The target was a DUF739 family protein from Bacillota.

Target sequence: MTFNYNKLRRKIIEKFSTQLAFSRAMRVSERTLSLKLNGKIYFTQDEIALATELLGIPQEEIQVYFFTSKVQDD

Starting nanobody (VHH) sequence: QVQLVESGGGSVQAGGSLRLSCVASGDTDRIIRVGWFRQAPGKEREGVAALLIVINKTYYADSVKGRFTVSLDNAKNTVYLQMNSLKPEDTALYYCAALVIERESSVSISLKIYWGQGTQVTVSA

Co-folded model of the target and the binder:
């Protein structure tokens, strides 16, 4: 199962201006963050918890940001 | 590894003030959030105040808003809890806690909480 992070990408830019700045706050490399956002590797539970706090994402919206499935016919 | 040492507790009459200190040592550049918790006898530990360092965001329990202030002195690796207008129900053992980023692998992180030993605050009527 792979996930679509387009809404997460937009929230990152809204709050941190760049993926680089967000990667520094998450204490992961920019390359690692890019791999996660492109669905090549997963976010861990702890990473989702930290990301939601940093981005101000309400608990009830976590599914929309992190668990939106990719469209199969892409 | 992170170590936390609290100080500044004591006895005070209702309406008084105390300032708690939490000095962090060790891998302090990995600390992302520092908070204050308290536990009264026979009650569950509850969050009091916290600071998410990278975005400088503070949180307060409703019972302490307007009375308590959390702040950070980066140069001393010390987090403070200024407690004003103290009430007998603020009597508790107060703990400092730090949320630390640990590297789990080359591509993932995990979060770990480190706790201080606690400092007693007693507020008499």
């Amino acid at each position: 199962m792979t996930f679509n992070y387009n809404k997460l990408r937009r929230k990152i830019i809204e709050k941190f201006s760049t993926q680089l700045a967000f990667s520094r706050a998450m204490r992961v490399s920019e390359r690692t963050l890019s791999l996660k956002l492109n669905g090549k590797i997963y976010f861990t539970q702890d990473e989702i918890a930290l990301a939601t706090e940093l981005l101000g994402i309400p608990q009830e919206e976590i599914q929309v940001y992190f668990f939106t499935s990719k469209v199969q016919d892409d | 590894q992170v170590q936390l040492v609290e100080s500044g507790g004591g006895s005070v009459q209702a309406g008084g003030s105390l300032r708690l200190s939490c000095v962090a040592s060790g891998d302090t550049d990995r600390i992302i959030r520092v908070g204050w918790f308290r536990q009264a006898p026979g009650k569950e530990r509850e969050g009091v105040a916290a600071l998410l360092i990278v975005i400088n965001k503070t949180y307060y329990a409703d019972s302490v808003k307007g009375r308590f202030t959390v702040s950070l002195d980066n140069a001393k690796n010390t987090v403070y809890l200024q407690m004003n207008s103290l009430k007998p129900e603020d009597t508790a053992l107060y703990y400092c806690a730090a949320l630390v980023i640990e590297r789990e692998s080359s591509v993932s992180i995990s979060l770990k909480i480190y706790w201080g030993q606690g400092t007693q605050v007693t507020v008499s009527a």

All structures and outcomes here come from computed predictions, not from measurements.

## Step 1: Ile109 to Gly

Mutating Ile109 to Gly in the binder's CDR3 (numbered sequentially along the chain) made predicted binding far weaker. Ile109 had packed against Glu47 in a target helix and formed a backbone hydrogen bond with it, whereas the variant could not be placed reliably. Glycine removes the side chain and loosens the backbone, and either effect could explain the loss. The starting design was kept.

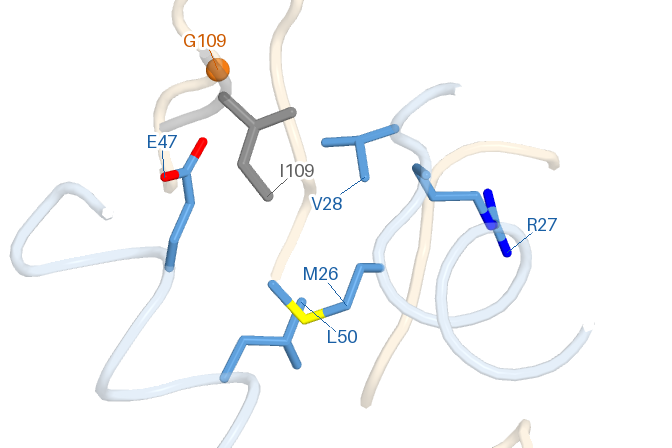
Ile109 to Gly, overlaid on the earlier pose, with the old side chain in gray, the new residue in orange and target Arg27, Glu47 and Leu50 in blue. Only one of the repeated predictions is pictured each time, with dashes for its possible hydrogen bonds; a bond that most other predictions lack is treated as absent in the text.

## Step 2: Leu111 to Val

Leu111 to Val, also in CDR3, was predicted to be very harmful and was dropped. Leucine had rested against the target's helical Asp46 and made a backbone hydrogen bond to it; with valine, no dependable binding mode emerged. Valine is hydrophobic too, but shorter and branched nearer the backbone, which suggests that reach or shape mattered.

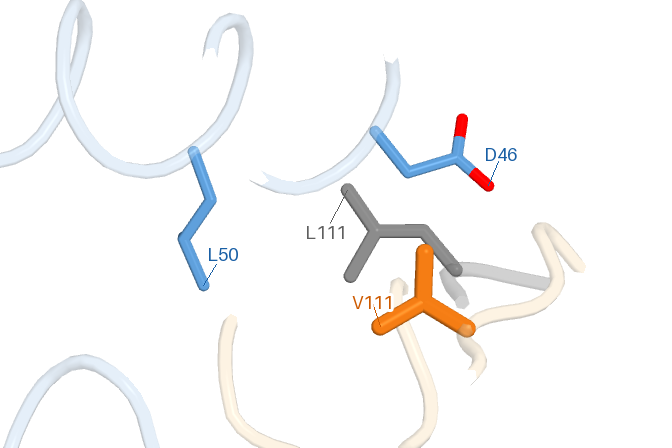
Leu111 to Val, with target Asp46 and Leu50.

## Step 3: Val107 to Ser

The CDR3 mutation Val107 to Ser left predicted binding about the same. Serine retained the backbone hydrogen bond to target Lys36 but gave up valine's packing against Ile41 in a target loop, so that hydrophobic contact appeared to contribute little. The mutation was not carried forward.

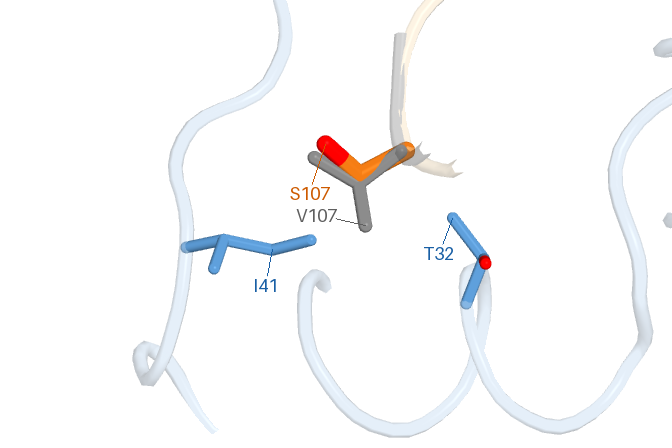
Val107 to Ser, with target Thr32 and Ile41.

## Step 4: Ile109 to Arg and Ser110 to Asn

A CDR3 variant combining Ile109 to Arg and Ser110 to Asn greatly underperformed the starting design in silico and was discarded. Ile109 had been seated against target Glu47, while Ser110 only grazed Asp46. The new complex was too uncertain to show which mutation was responsible.

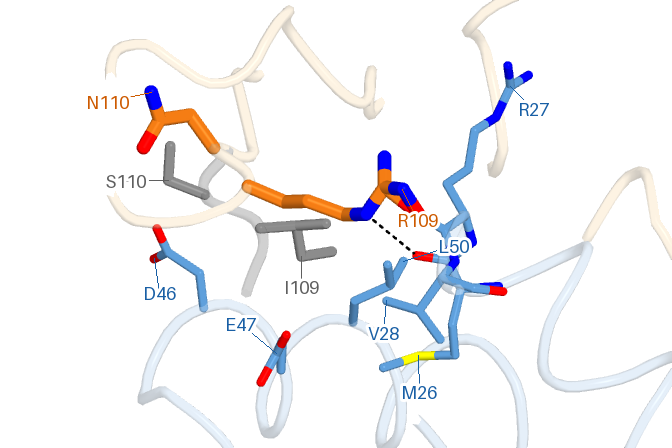
Ile109 to Arg and Ser110 to Asn, with target Arg27, Asp46, Glu47 and Leu50.

## Step 5: Ile109 to Arg

With Ile109 to Arg alone, predicted binding was far weaker, so this mutation could account for the previous result. Arginine might seem a natural partner for target Glu47, but no reliable arrangement replaced the isoleucine's contacts there. The site probably suited a compact hydrophobic group better than a long, charged one. Ile109 was retained.

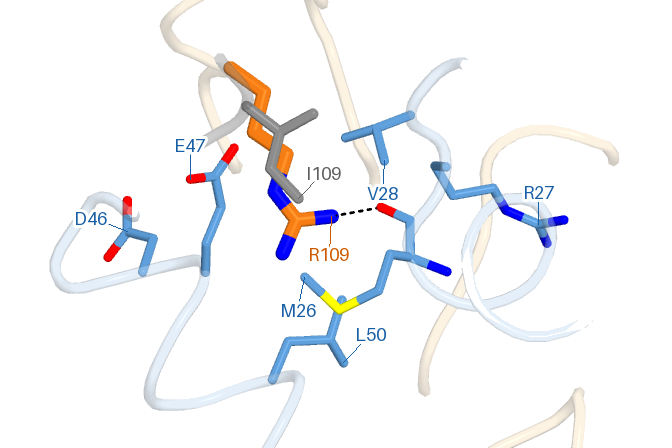
Ile109 to Arg, with target Met26, Arg27, Val28 and Glu47.

## Step 6: Leu111 to Lys

Changing Leu111 to Lys was predicted to be strongly harmful. Although lysine could in principle pair with target Asp46, where leucine had packed, the variant had no well-defined position on the target. An opposite charge was apparently no substitute for leucine's fit, and the starting design stood.

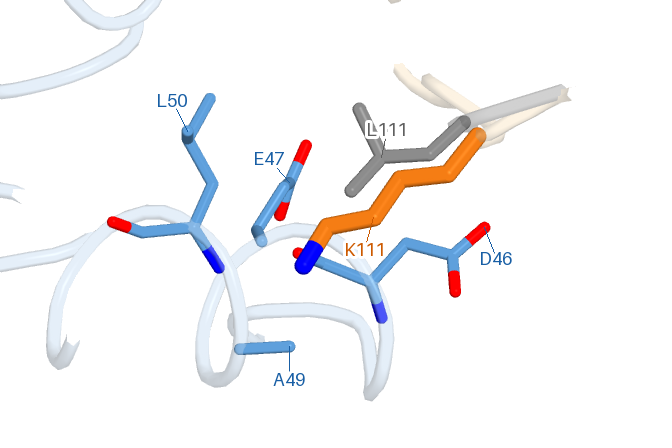
Leu111 to Lys, overlaid on the earlier pose, with target Asp46, Glu47, Ala49 and Leu50.

## Step 7: Arg33 to Trp and Leu111 to Phe

Arg33 to Trp in CDR1, together with Leu111 to Phe, gave much weaker predicted binding and was not kept. Tryptophan could not reproduce the salt bridge from Arg33 to target Glu53, and phenylalanine may have been too bulky beside Asp46. The modelled complex was unreliable, and the two effects could not be separated.

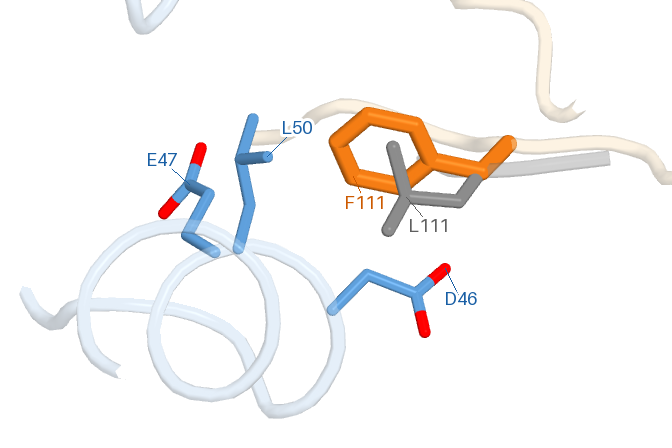
Leu111 to Phe, overlaid on the earlier pose, with target Asp46, Glu47 and Leu50.

## Step 8: Ser110 to Asp

The single mutation Ser110 to Asp underperformed by a wide margin in silico and was rejected. Serine had made only marginal contact with target Asp46, yet the variant could not be positioned with any certainty. A new carboxylate near the target's Asp46 and Glu47 may have been repelled, or may have altered the shape of CDR3.

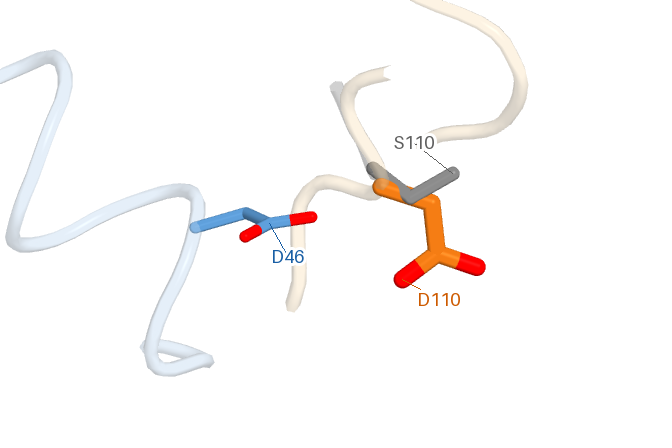
Ser110 to Asp, overlaid on the earlier pose, with target Asp46.

## Step 9: Ile55 to Trp and Arg103 to Lys

Predicted binding fell sharply with Ile55 to Trp in CDR2 and Arg103 to Lys in CDR3. Ile55 had lain against the hydrophobic target residues Phe16 and Leu54, whereas Arg103 only brushed Arg27. Crowding by the large indole ring is plausible, but neither mutation was tested alone and the variant's contacts were unresolved. Both were dropped.

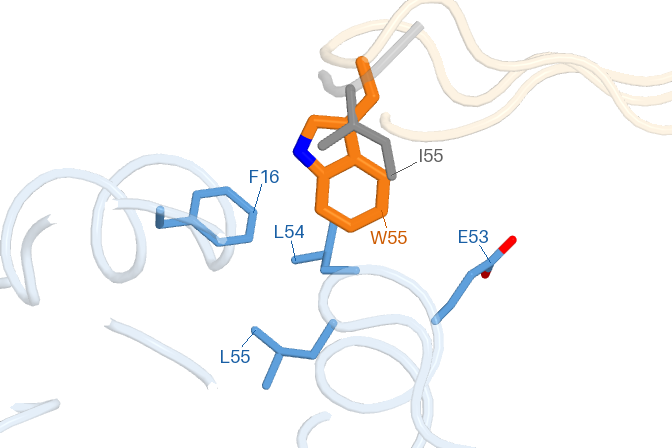
Ile55 to Trp, overlaid on the earlier pose, with target Phe16, Glu53, Leu54 and Leu55.

## Step 10: Arg30 to Met and Leu111 to Lys

Pairing Arg30 to Met in CDR1 with Leu111 to Lys was predicted to be very harmful, and the pair was set aside. Arg30 had lightly touched target Arg27, and Leu111 had engaged Asp46. As with Lys111 alone, no clear binding mode resulted, so removing a positive charge near Arg27 did not rescue that mutation.

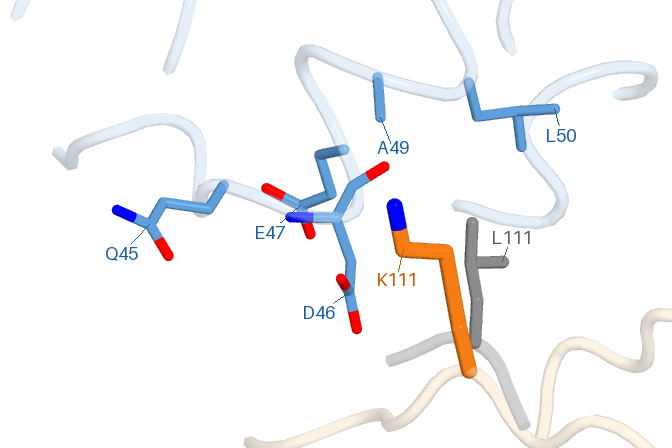
Leu111 to Lys, overlaid on the earlier pose, with target Gln45, Asp46, Glu47 and Leu50.

## Step 11: Leu52 to Phe and Leu111 to Thr

Leu52 to Phe in CDR2, combined with Leu111 to Thr, heavily underperformed in silico. Leu52 had packed against target Glu53 and Leu54, and Leu111 against Asp46; the new contacts could not be assigned. Threonine resembles valine in shape and may have shared its poor fit, although this step did not isolate it. The starting design remained the best design so far.

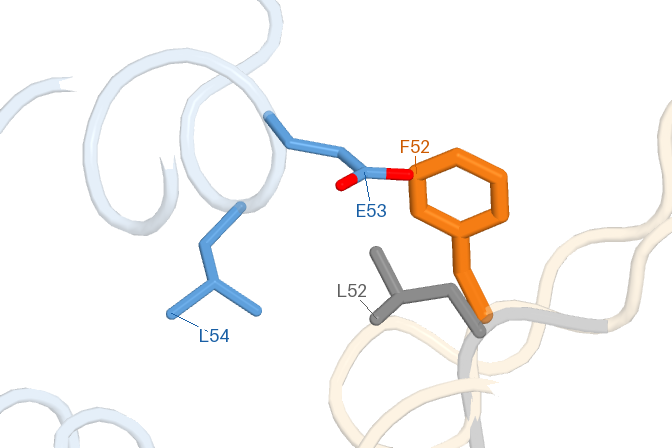
Leu52 to Phe, overlaid on the earlier pose, with target Glu53 and Leu54.

## Step 12: Asp29 to Glu and Leu111 to Arg

Predicted binding was weaker with Asp29 to Glu in CDR1 and Leu111 to Arg, and neither was adopted. The original residues had made backbone hydrogen bonds to target Arg27 and Asp46, respectively. The loss was milder than in the earlier Leu111 variants, but the binder's placement was too uncertain to explain why.

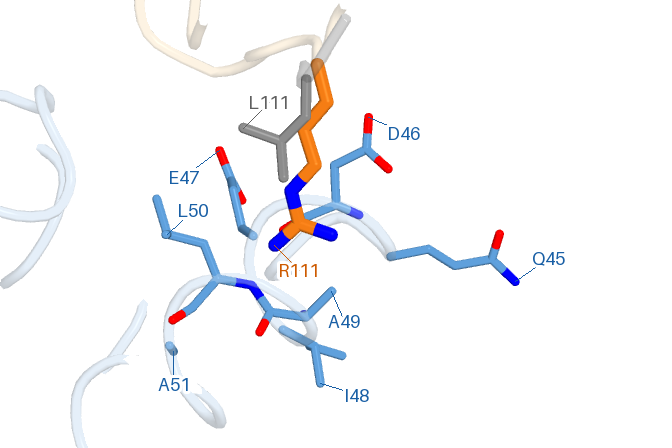
Leu111 to Arg, overlaid on the earlier pose, with target Asp46, Glu47, Ala49 and Leu50.

## Step 13: Ile109 to Pro

Ile109 to Pro was predicted to be severely harmful and was discarded. No trustworthy complex was obtained. Proline constrains the backbone and lacks an amide hydrogen, so it may have disrupted both the backbone hydrogen bond and the packing that isoleucine had made with target Glu47.

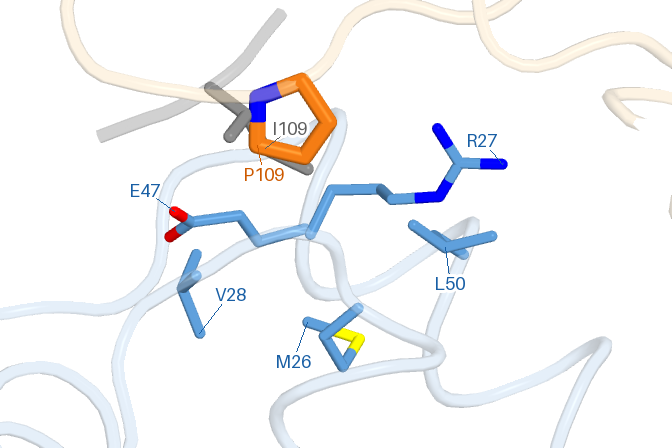
Ile109 to Pro, with target Arg27, Val28, Glu47 and Leu50.

## Step 14: Leu52 to Phe and Leu99 to Arg

Leu52 to Phe, combined with Leu99 to Arg in CDR3, outperformed the starting design in silico and became the best design so far. Phe52 only skimmed target Glu53, where leucine had packed against Glu53 and Leu54, and neither residue at position 99 contacted the target consistently.

Elsewhere, binder Val54 shifted from target Ala25 to Leu54, binder Ile32 lost its packing against Leu50, and binder Tyr59 lost its hydrogen bond to Glu53. These contacts do not readily explain the gain. Added positive charge may have suited the acidic target helix, but neither mutation was isolated.

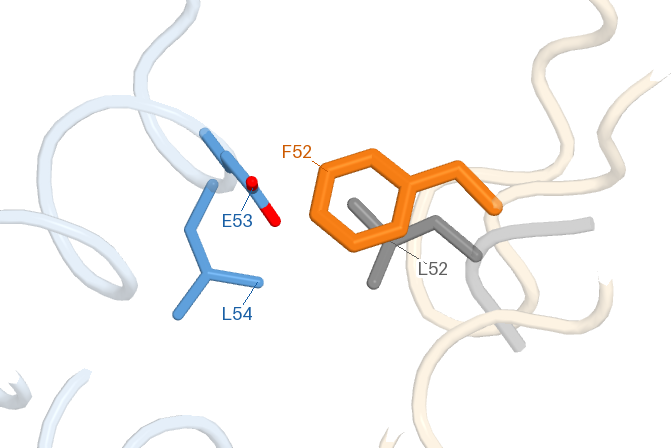
Leu52 to Phe, with target Glu53 and Leu54.

## Step 15: Ile32 to Tyr

Adding Ile32 to Tyr in CDR1 made predicted binding stronger, and the mutation was carried forward. Isoleucine had by then only a glancing contact with target Leu50, whereas tyrosine packed against it. The larger aromatic side chain probably reached a hydrophobic part of the helix that isoleucine no longer covered.

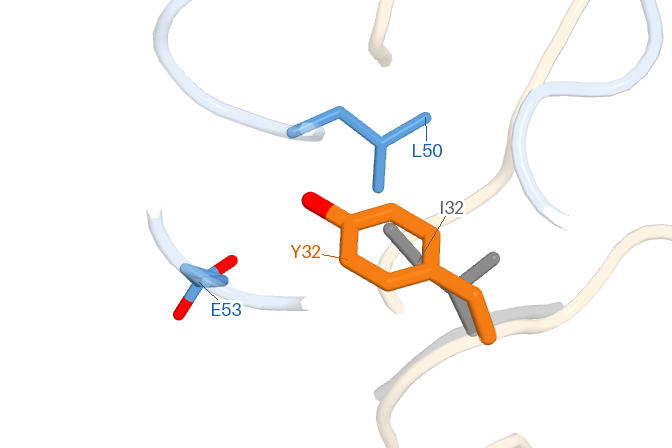
Ile32 to Tyr, with target Leu50 and Glu53.

## Step 16: Ser108 to Asp and Ile109 to Leu

The CDR3 pair Ser108 to Asp and Ile109 to Leu greatly underperformed the best design so far in silico and was dropped. Ser108 had lightly touched target Thr44 and Glu47, while Ile109 packed against Arg27 and Glu47 and held its backbone hydrogen bond. The variant had no reliable placement. Repulsion between aspartate and Glu47, leucine's different branching, or both could have been responsible.

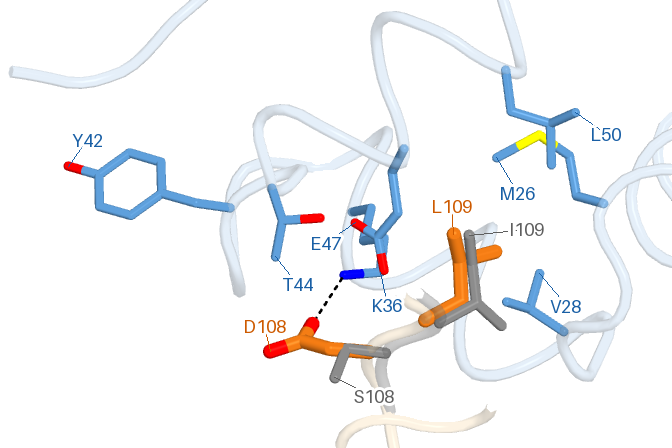
Ser108 to Asp and Ile109 to Leu, with target Lys36, Thr44, Glu47 and Leu50.

## Step 17: Phe52 to Leu and Ile113 to Lys

Reverting Phe52 to Leu while mutating Ile113 to Lys in CDR3 was predicted to be helpful, and both were kept. Phenylalanine had been packing against target Glu53 alone, and leucine reached Leu54 as well. Position 113 had no persistent target contact before or after. The gain could reflect leucine's fit, an indirect effect of lysine on charge or loop shape, or both.

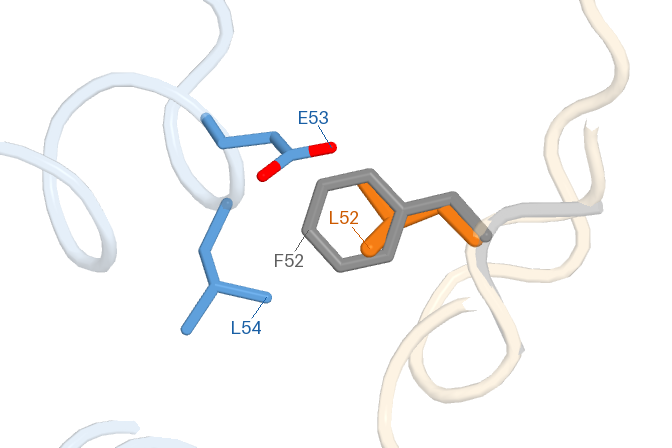
Phe52 to Leu, with target Glu53 and Leu54.

## Step 18: Asp29 to Phe and Tyr32 to Asn

With Asp29 to Phe and Tyr32 to Asn in CDR1, predicted binding was weaker, and the best design so far was unchanged. Phe29 preserved the backbone hydrogen bond to target Arg27, but Asn32 only grazed Leu50 and Glu53. Binder Val54 also lost its packing against target Phe16, and binder Arg30 no longer sat close to the similarly charged Arg27. Losing tyrosine's cover of Leu50 is a plausible cause, consistent with step 15, though Phe29 may have contributed.

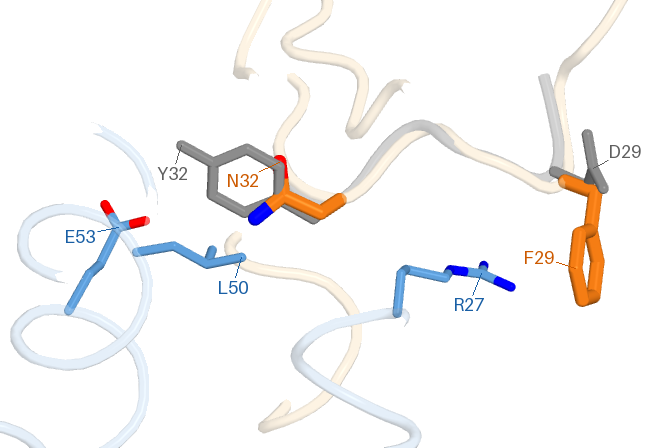
Asp29 to Phe and Tyr32 to Asn, with target Arg27, Leu50 and Glu53.

## Step 19: Ser108 to Asn and Leu111 to Gln

Ser108 to Asn with Leu111 to Gln gave far weaker predicted binding and was not adopted. Asn108 hydrogen-bonded to target Lys36 and packed against Thr44 and Glu47, which serine had scarcely reached. Gln111 kept leucine's contacts with Asp46 and added a hydrogen bond to that residue's backbone, but lost the packing against Leu50. Binder Val54 moved from target Phe16 to Ala25, and binder Arg30 drew away from target Arg27.

The new polar contacts may not have repaid the lost hydrophobic packing and the cost of stripping water from the amides, although the mutations were not tested separately.

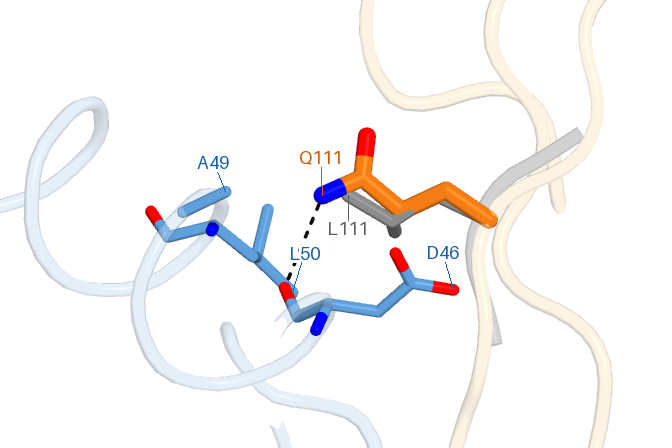
Leu111 to Gln, with target Asp46, Ala49 and Leu50.

## The final design

The best design overall came from step 17. It differed from the start by Ile32 to Tyr, Leu99 to Arg and Ile113 to Lys, and its predicted binding was far stronger. In its confidently modelled interface, Arg99 joined Arg33 in forming a salt bridge with target Glu53, a contact not seen when Arg99 was introduced.

Final sequence: QVQLVESGGGSVQAGGSLRLSCVASGDTDRIYRVGWFRQAPGKEREGVAALLIVINKTYYADSVKGRFTVSLDNAKNTVYLQMNSLKPEDTALYYCAARVIERESSVSISLKKYWGQGTQVTVSA

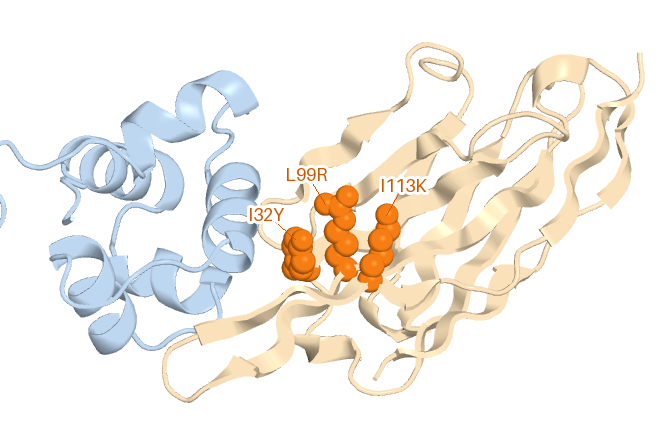
The final complex, with the target in pale blue, the binder in pale orange and side chains that differ from the start as orange spheres.

## What the predictions favored

The predictions favored a binder that covers the target helix from Asp46 to Leu54 with well-fitted hydrophobic side chains. In CDR3, Ile109 and Leu111 combined packing with backbone hydrogen bonds to target Glu47 and Asp46, and every variant that altered either underperformed in silico. Target Leu50 was best served by an aromatic Tyr32 alongside binder Ile101 and Leu111, while the aliphatic Leu52 and Val54 of CDR2 covered target Leu54. Positive charge was accommodated at binder positions 33 and 99, facing Glu53, and position 107 accepted either valine or serine.

The predictions argued against glycine, proline or arginine at binder position 109, shorter or polar side chains at 111, and aspartate at 110. Tryptophan at 33 or 55 and aspartate at 108 were also disfavored, though only in combination with other mutations. Beside the target's acidic Asp46 and Glu47, they favored preserving hydrophobic shape and backbone hydrogen bonds over adding opposite charges or further polar contacts.